The target is a tail assembly chaperone from metagenomes.

Target sequence: MRKIKIEKWKSKVPKYDEGKIVGTEDKDEDLLIAFNVLIANKKPEEMPRGLDKFRTFGRLSKAFEKADETGFLELEEADYKFLKDSIEKDVPASWGMNANIMKAMEEFLDAKAEE

Starting binder: SEEELEEYSIFQEILQSFSLFFVFFGLFLSSETLEEFEEKIEKKKEKLFKELSKKFNKKIVKKVLDKVFKKVLGLFDFKDEEEFKEIRKTILEQ

Modelled complex:
């Protein structure tokens, strides 16, 4: 079991109105949103096969929901490895310029197994 | 380019405002048949299209939604109705 503290940060993003940039706005972001992006971009061949895929989906869904409530993402080793592999293989190059995402991912990778 | 910036902004809006992966998973669990699942996915896509088109160019919204939904739906590939029902039943029993 690994336990990762989930901290929110603010990002400034373009504000759009009728297809035009009309300013900037703040959006709350966190590592859970980052993982949603990574999982959505995974190729089918990078996923567990068959039923194991959907069991992983079920465990992750429950863990993410609990993390929204508690501020801590609690993962079994197999699920931690699944997300770690996503960080190592699927992170967009543009994220290297985002200090908050990089810090959150480094803290995730430094999380120790707890008993 | 301005189009690429708008595409990225739409993409972020979709994934930040909706945990789309988990929305699809929830729709999978709540659907008794593969046809019902596909109908719910399409209805969600139409709803997002209408909401995003208030802020963004409709052609760009459609392009991004088609791409994103195709990717995420690819993670929910079932051979047939029997596989859909068996996996769903197994997951719900846990």
């Amino acid at each position: 079991m690994r336990k990762i503290k989930i901290e929110k940060w603010k990002s400034k993003v373009p504000k759009y109105d009728e297809g035009k940039i009309v300013g900037t706005e703040d959006k709350d972001e966190d590592l859970l949103i980052a993982f949603n992006v990574l999982i959505a971009n995974k190729k089918p061949e990078e996923m567990p096969r068959g039923l194991d895929k959907f069991r992983t989906f079920g465990r992750l869904s429950k863990a993410f929901e609990k993390a929204d409530e508690t501020g801590f993402l609690e993962l079994e080793e197999a699920d931690y490895k699944f997300l770690k592999d996503s960080i190592e293989k699927d992170v967009p190059a543009s994220w290297g310029m985002n200090a908050n995402i990089m810090k959150a991912m480094e803290e995730f990778l430094d999380a120790k197994a707890e008993e | 380019s301005e189009e690429e910036l708008e595409e990225y902004s739409i993409f972020q809006e979709i994934l930040q405002s909706f945990s789309l992966f988990f929305v699809f998973f929830g729709l999978f669990l709540s659907s008794e048949t593969l046809e019902e699942f596909e109908e719910k996915i399409e209805k969600k896509k139409e709803k997002l299209f209408k909401e995003l088109s208030k802020k963004f160019n409709k052609k760009i919204v459609k392009k991004v939604l088609d791409k994103v939904f195709k990717k995420v739906l690819g993670l929910f590939d079932f051979k047939d109705e029997e596989e859909f029902k068996e996996i769903r039943k197994t997951i719900l029993e846990q």

All structures and outcomes here are computed, with each effect judged from a predicted interface and nothing measured in a lab.

Q: The binder's Lys71, in helix 4, hydrogen-bonds to target Asn41. What does p.Lys71Trp do?

A: The variant ranks lower than its parent, the starting design. Tryptophan finds no stable contact, probably because its rigid ring cannot reach a polar partner as flexible lysine does.

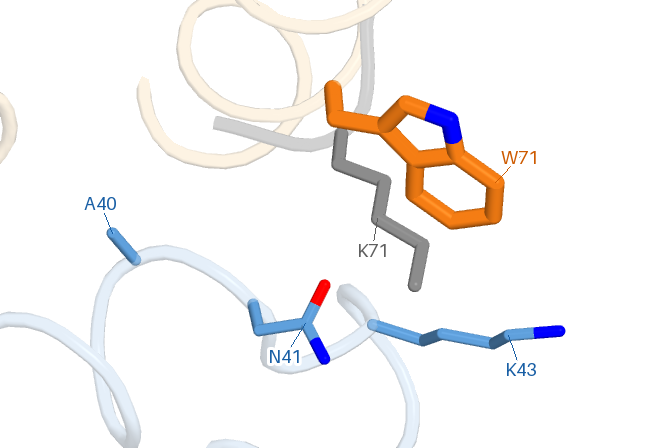
p.Lys71Trp, with the old side chain gray, the new one orange, and target Ala40, Asn41 and Lys43 blue. The close-ups each come from a single predicted structure, whose polar contacts are dashed; only those that persist from model to model count as bonds in the text.

Q: Binder Glu6 touches target Tyr16, Gln16 meets target Lys27 and Ile33, and Leu75 rests on target Met47 with a backbone hydrogen bond to Lys53. How does p.Glu6Ala/p.Gln16Glu/p.Leu75Asn fare?

A: It is predicted to be neutral, so the parent stays. Asn75 adds target Phe57, but Ala6 nearly loses Tyr16, Glu16 sits near the like-charged target Glu29, and binder Asp77 loses its salt bridge to Lys53. Gains and losses may cancel.

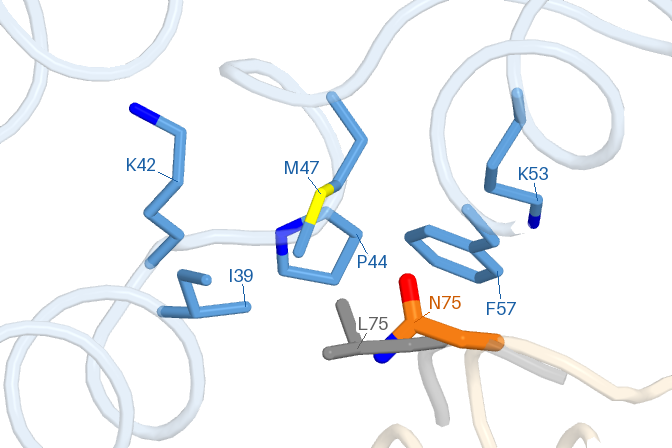
p.Leu75Asn with target Pro44, Met47, Lys53 and Phe57.

Q: Gln12, in the binder's first helix, only grazes target Val13 and Glu29. Does p.Gln12His matter?

A: Predicted affinity hardly changes, and the substitution is dropped. Histidine hydrogen-bonds to Glu29, but that bond may only repay the cost of displacing water.

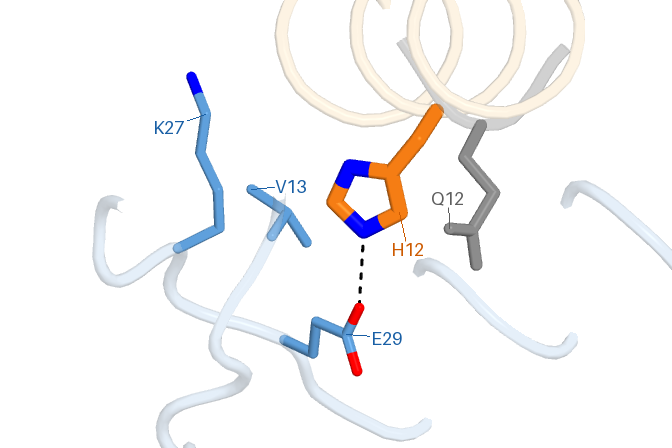
p.Gln12His with target Val13, Lys27 and Glu29.

Q: Binder Phe21, in helix 2, lies against target Ile39 and Phe57. What follows from p.Phe21Val?

A: Predicted affinity is far higher, and this variant becomes the parent. Valine keeps both partners and adds target Ala40, while binder Phe25 and Leu75 reach target Phe54 and Pro44, respectively. The smaller hydrophobic side chain probably lets the surfaces settle closer.

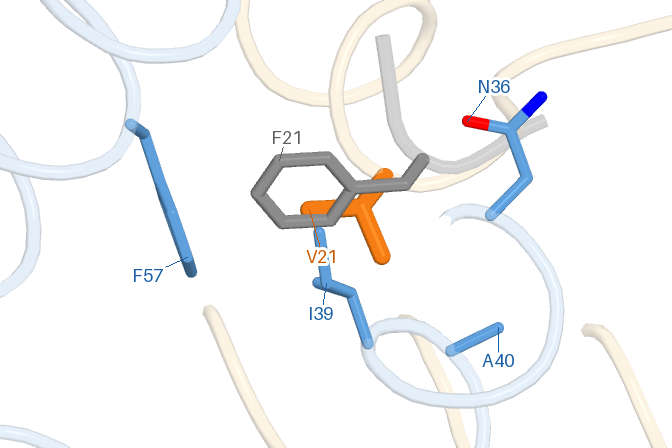
p.Phe21Val with target Asn36, Ile39, Ala40 and Phe57.

Q: Phe56, in a binder loop, leans on target Tyr16. What comes of adding a hydroxyl with p.Phe56Tyr?

A: The variant ranks level with the parent, which stays. The ring still meets Tyr16, and the hydroxyl apparently adds nothing.

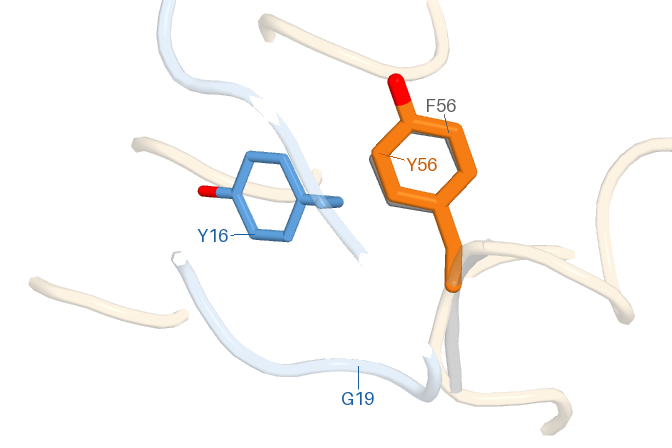
p.Phe56Tyr with target Tyr16 and Gly19.

Q: In binder helix 1, Leu15 touches target Val37 and Ala40, while Gln16 now bonds to target Glu29 and touches Ile33. In the following loop, Phe18 skims target Asn36. What about p.Leu15Gln/p.Gln16Glu/p.Phe18Arg?

A: This is a better predicted binder and the new parent. Gln15 keeps leucine's partners and adds a backbone hydrogen bond to Asn36, Glu16 shifts to target Lys27, and Arg18 forms a salt bridge with target Glu65. Binder Tyr8 also bonds to target Trp95. The new polar pairings plausibly help, though no single substitution can be credited.

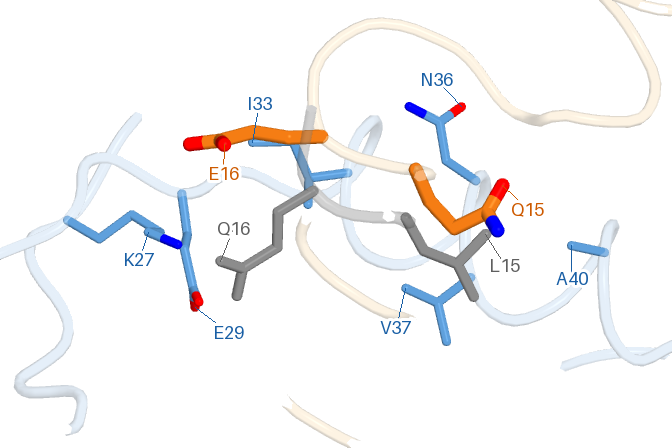
p.Leu15Gln/p.Gln16Glu with target Lys27, Glu29, Ile33, Asn36, Val37 and Ala40.

Q: Binder Phe25, in helix 2, covers target Phe54, Phe57 and Gly58. How does p.Phe25Tyr compare?

A: It ranks about the same and is not kept. Tyrosine covers the same residues, suggesting that the shared ring does the work.

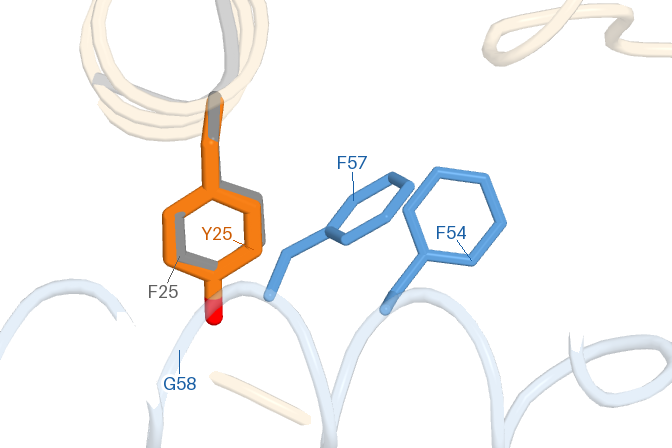
p.Phe25Tyr with target Phe54, Phe57 and Gly58.

Q: Glu6, early in binder helix 1, rests against target Tyr16. What happens with p.Glu6Met?

A: The predicted effect is neutral, so glutamate stays. Methionine touches both Tyr16 and target Gly19, but extra contact here seems to count for little.

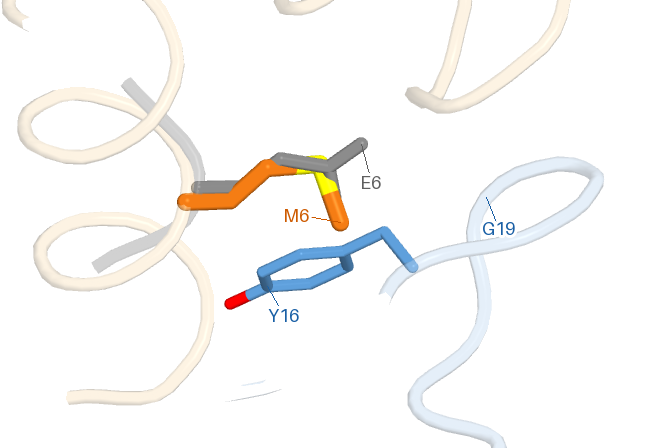
p.Glu6Met with target Tyr16 and Gly19.

Q: Binder Lys71 bonds to the backbone of target Asn41. In helix 5, Ile87 touches target Phe54 and Thr90 touches target Leu51. Where does p.Lys71Asn/p.Ile87Val/p.Thr90Ile rank?

A: It ranks alongside the parent, which is retained. Asn71 bonds to the backbone of target Ala40 and Lys42, while Val87 and Ile90 keep the old partners. Each replacement may simply do its predecessor's job.

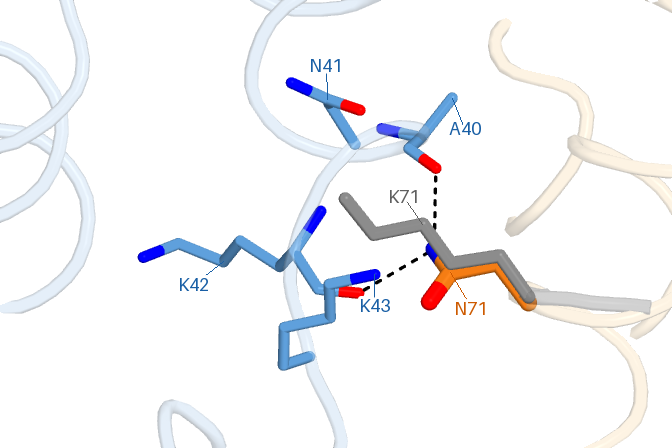
p.Lys71Asn with target Ala40, Asn41, Lys42 and Lys43.

Q: Binder Leu75, in helix 4, contacts target Pro44 and Met47 and has a backbone bond to Lys53. What does p.Leu75Asn do alone?

A: It is predicted to boost binding and is carried forward. Asparagine keeps those contacts and also nestles against target Lys53 and Phe57, while binder Gln94 bonds to target Arg55. A compact amide may suit this partly polar site. Its earlier neutral showing could reflect the accompanying substitutions or the different parent.

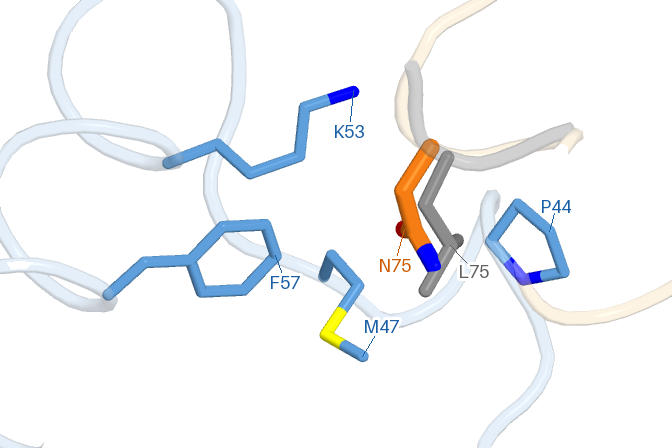
p.Leu75Asn with target Pro44, Met47, Lys53 and Phe57.

Q: Binder Glu16 now only brushes target Lys27, Ile33 and Asn36. What does reversing its charge with p.Glu16Lys do?

A: Predicted affinity is similar, and the parent stands. Lysine also makes only glancing contact, which probably explains why charge matters so little.

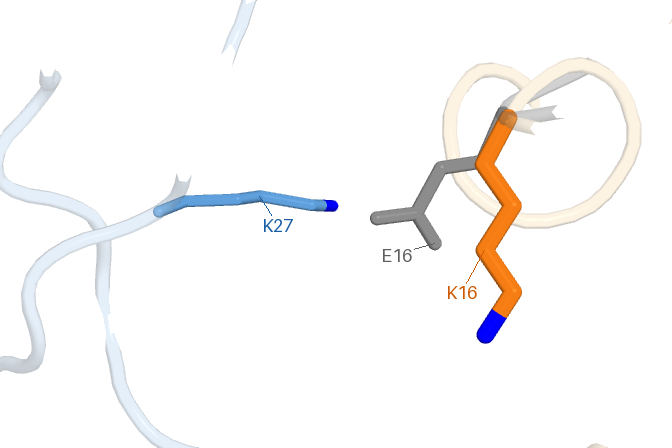
p.Glu16Lys with target Lys27.

Q: Binder Gln15 engages target Asn36, Val37 and Ala40, Lys71 bonds to target Asn41, and Ile91 touches target Phe54. How does p.Gln15Trp/p.Lys71Leu/p.Ile91Phe fare?

A: It is a far poorer predicted binder and is discarded. Phe91 adds target Leu51 and Arg55, but Trp15 loses the bond to Asn36, and Leu71 touches Asn41 without bonding. Lost hydrogen bonds are a likely cause, although the three effects cannot be separated.

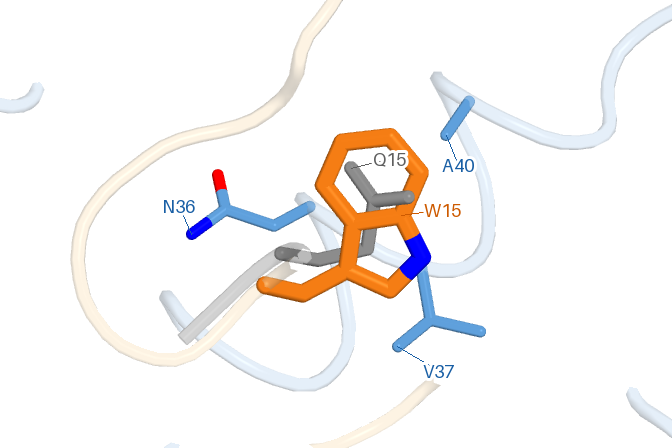
p.Gln15Trp with target Asn36, Val37 and Ala40.

Q: Ser17, in the loop after binder helix 1, has only faint contact with target Asn36. What about p.Ser17Asn?

A: The substitution is predicted to be neutral and is left behind. Asparagine is just as loosely engaged, so it presumably has little to contribute.

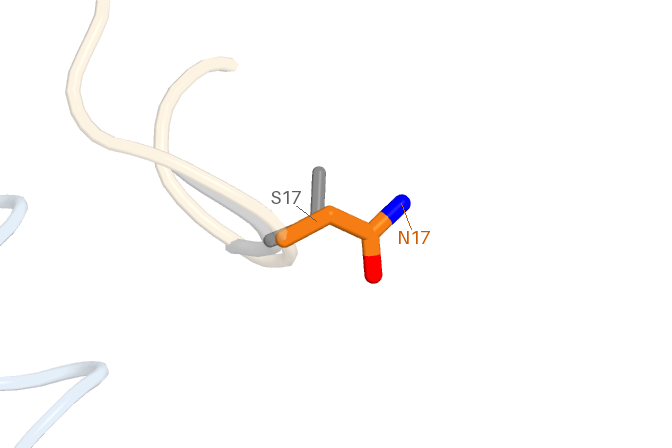
p.Ser17Asn, with no target residue near enough to draw.

Q: Binder Glu16 still sits at the fringe of target Lys27, Ile33 and Asn36. What does a ring do here, in p.Glu16Tyr?

A: The ranking hardly moves, so glutamate remains. Tyrosine lies against target Lys27, Asp28 and Ile33 and bonds to the Asp28 backbone. These added contacts do not explain the flat result.

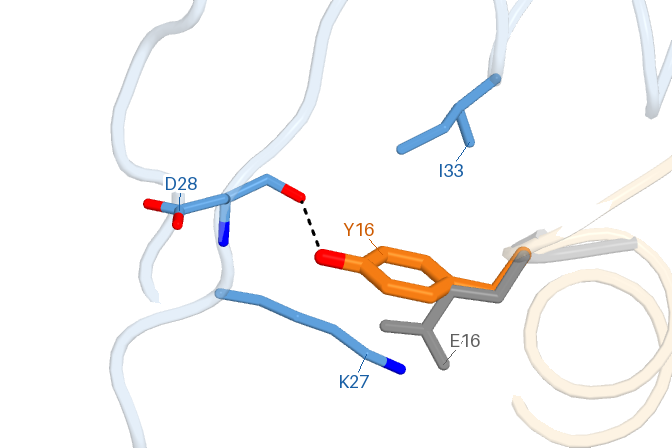
p.Glu16Tyr with target Lys27, Asp28 and Ile33.

Q: The binder's loop residue Ser19 touches and hydrogen-bonds to target Asn36. What follows from p.Ser19Gly?

A: Predicted binding is about the same, and the parent is kept. Glycine loses those bonds and scarcely reaches Asn36, so the contacts leave this tolerance unexplained.

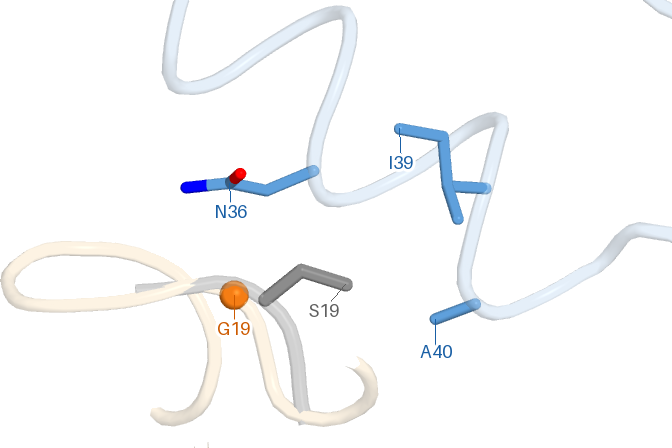
p.Ser19Gly with target Asn36, Ile39 and Ala40.

Q: In binder helix 2, Phe22 sits among target Ile39, Leu60, Ser61 and Phe64, while Phe28 grazes target Phe54. The binder's loop residue Phe78 rests on that same ring. Where does p.Phe22Ile/p.Phe28Tyr/p.Phe78Arg rank?

A: It ranks far lower and is dropped. Tyr28 gains contact with Phe54, but Ile22 loses Ile39 and Leu60, and Arg78 finds no lasting partner. Reduced cover of the target's hydrophobic face probably matters, though no substitution is isolated.

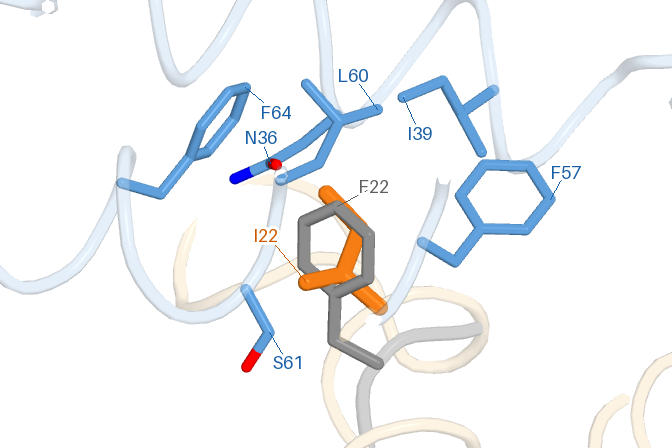
p.Phe22Ile with target Ile39, Phe57, Leu60, Ser61 and Phe64.

Q: Binder Phe11, in helix 1, contacts target Val37, Ala40 and Asn41. Lys55, in helix 3, pairs backbone to backbone with target Glu18 and Gly19, and Phe78 touches target Phe54. What does p.Phe11Ser/p.Lys55Leu/p.Phe78Asn do?

A: It is predicted to diminish binding greatly, so the parent stays. Leu55 preserves the backbone bonds, but Ser11 and Asn78 both disengage. Losing the aromatic rings is the likeliest reason, with each one's share unknown.

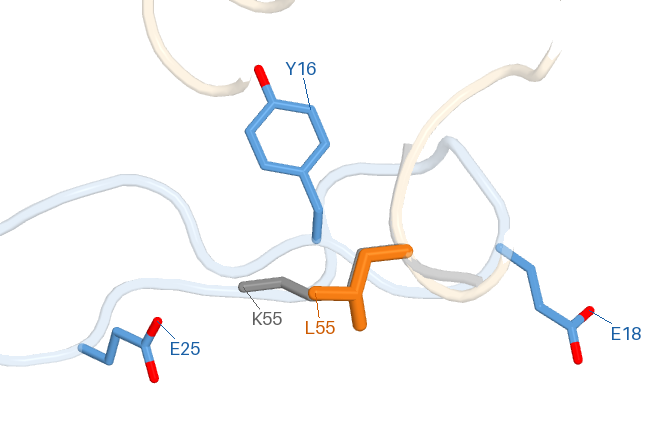
p.Lys55Leu with target Tyr16, Glu18 and Glu25.

The best design overall carries p.Leu15Gln/p.Gln16Glu/p.Phe18Arg/p.Phe21Val/p.Leu75Asn. It ranks far higher than the start, and its interface is predicted with confidence.

Final binder: SEEELEEYSIFQEIQESRSLVFVFFGLFLSSETLEEFEEKIEKKKEKLFKELSKKFNKKIVKKVLDKVFKKVLGNFDFKDEEEFKEIRKTILEQ

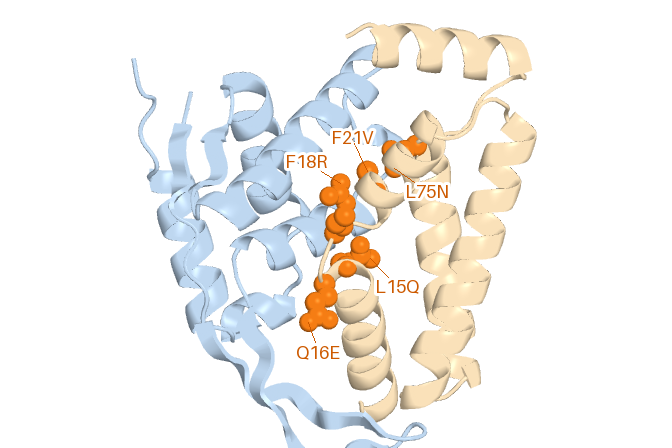
The final complex, with the target pale blue, the binder pale orange and the substituted side chains as orange spheres.

The predictions favor a binder that covers the target's hydrophobic helical surface, around Val37, Ile39, Phe54, Phe57 and Phe64, with well-fitted side chains. That means aromatic rings at binder positions 11, 22, 25, 76 and 78, but a small valine at 21, the clearest gain from a single substitution.

Around that core they favor polar residues: asparagine at binder position 75, a hydrogen-bond donor at 71 near target Asn41, and, as part of a joint change, Gln15 by target Asn36 and Arg18 opposite target Glu65. Binder positions 6, 12, 16, 17, 19 and 56 tolerate the single substitutions tried, and extra contacts there bring no predicted gain. The things to avoid are a bulky ring at 21, hydrophobic replacements at 71 and, on the evidence of combined variants only, tryptophan at 15 or loss of the rings at 11, 22 and 78.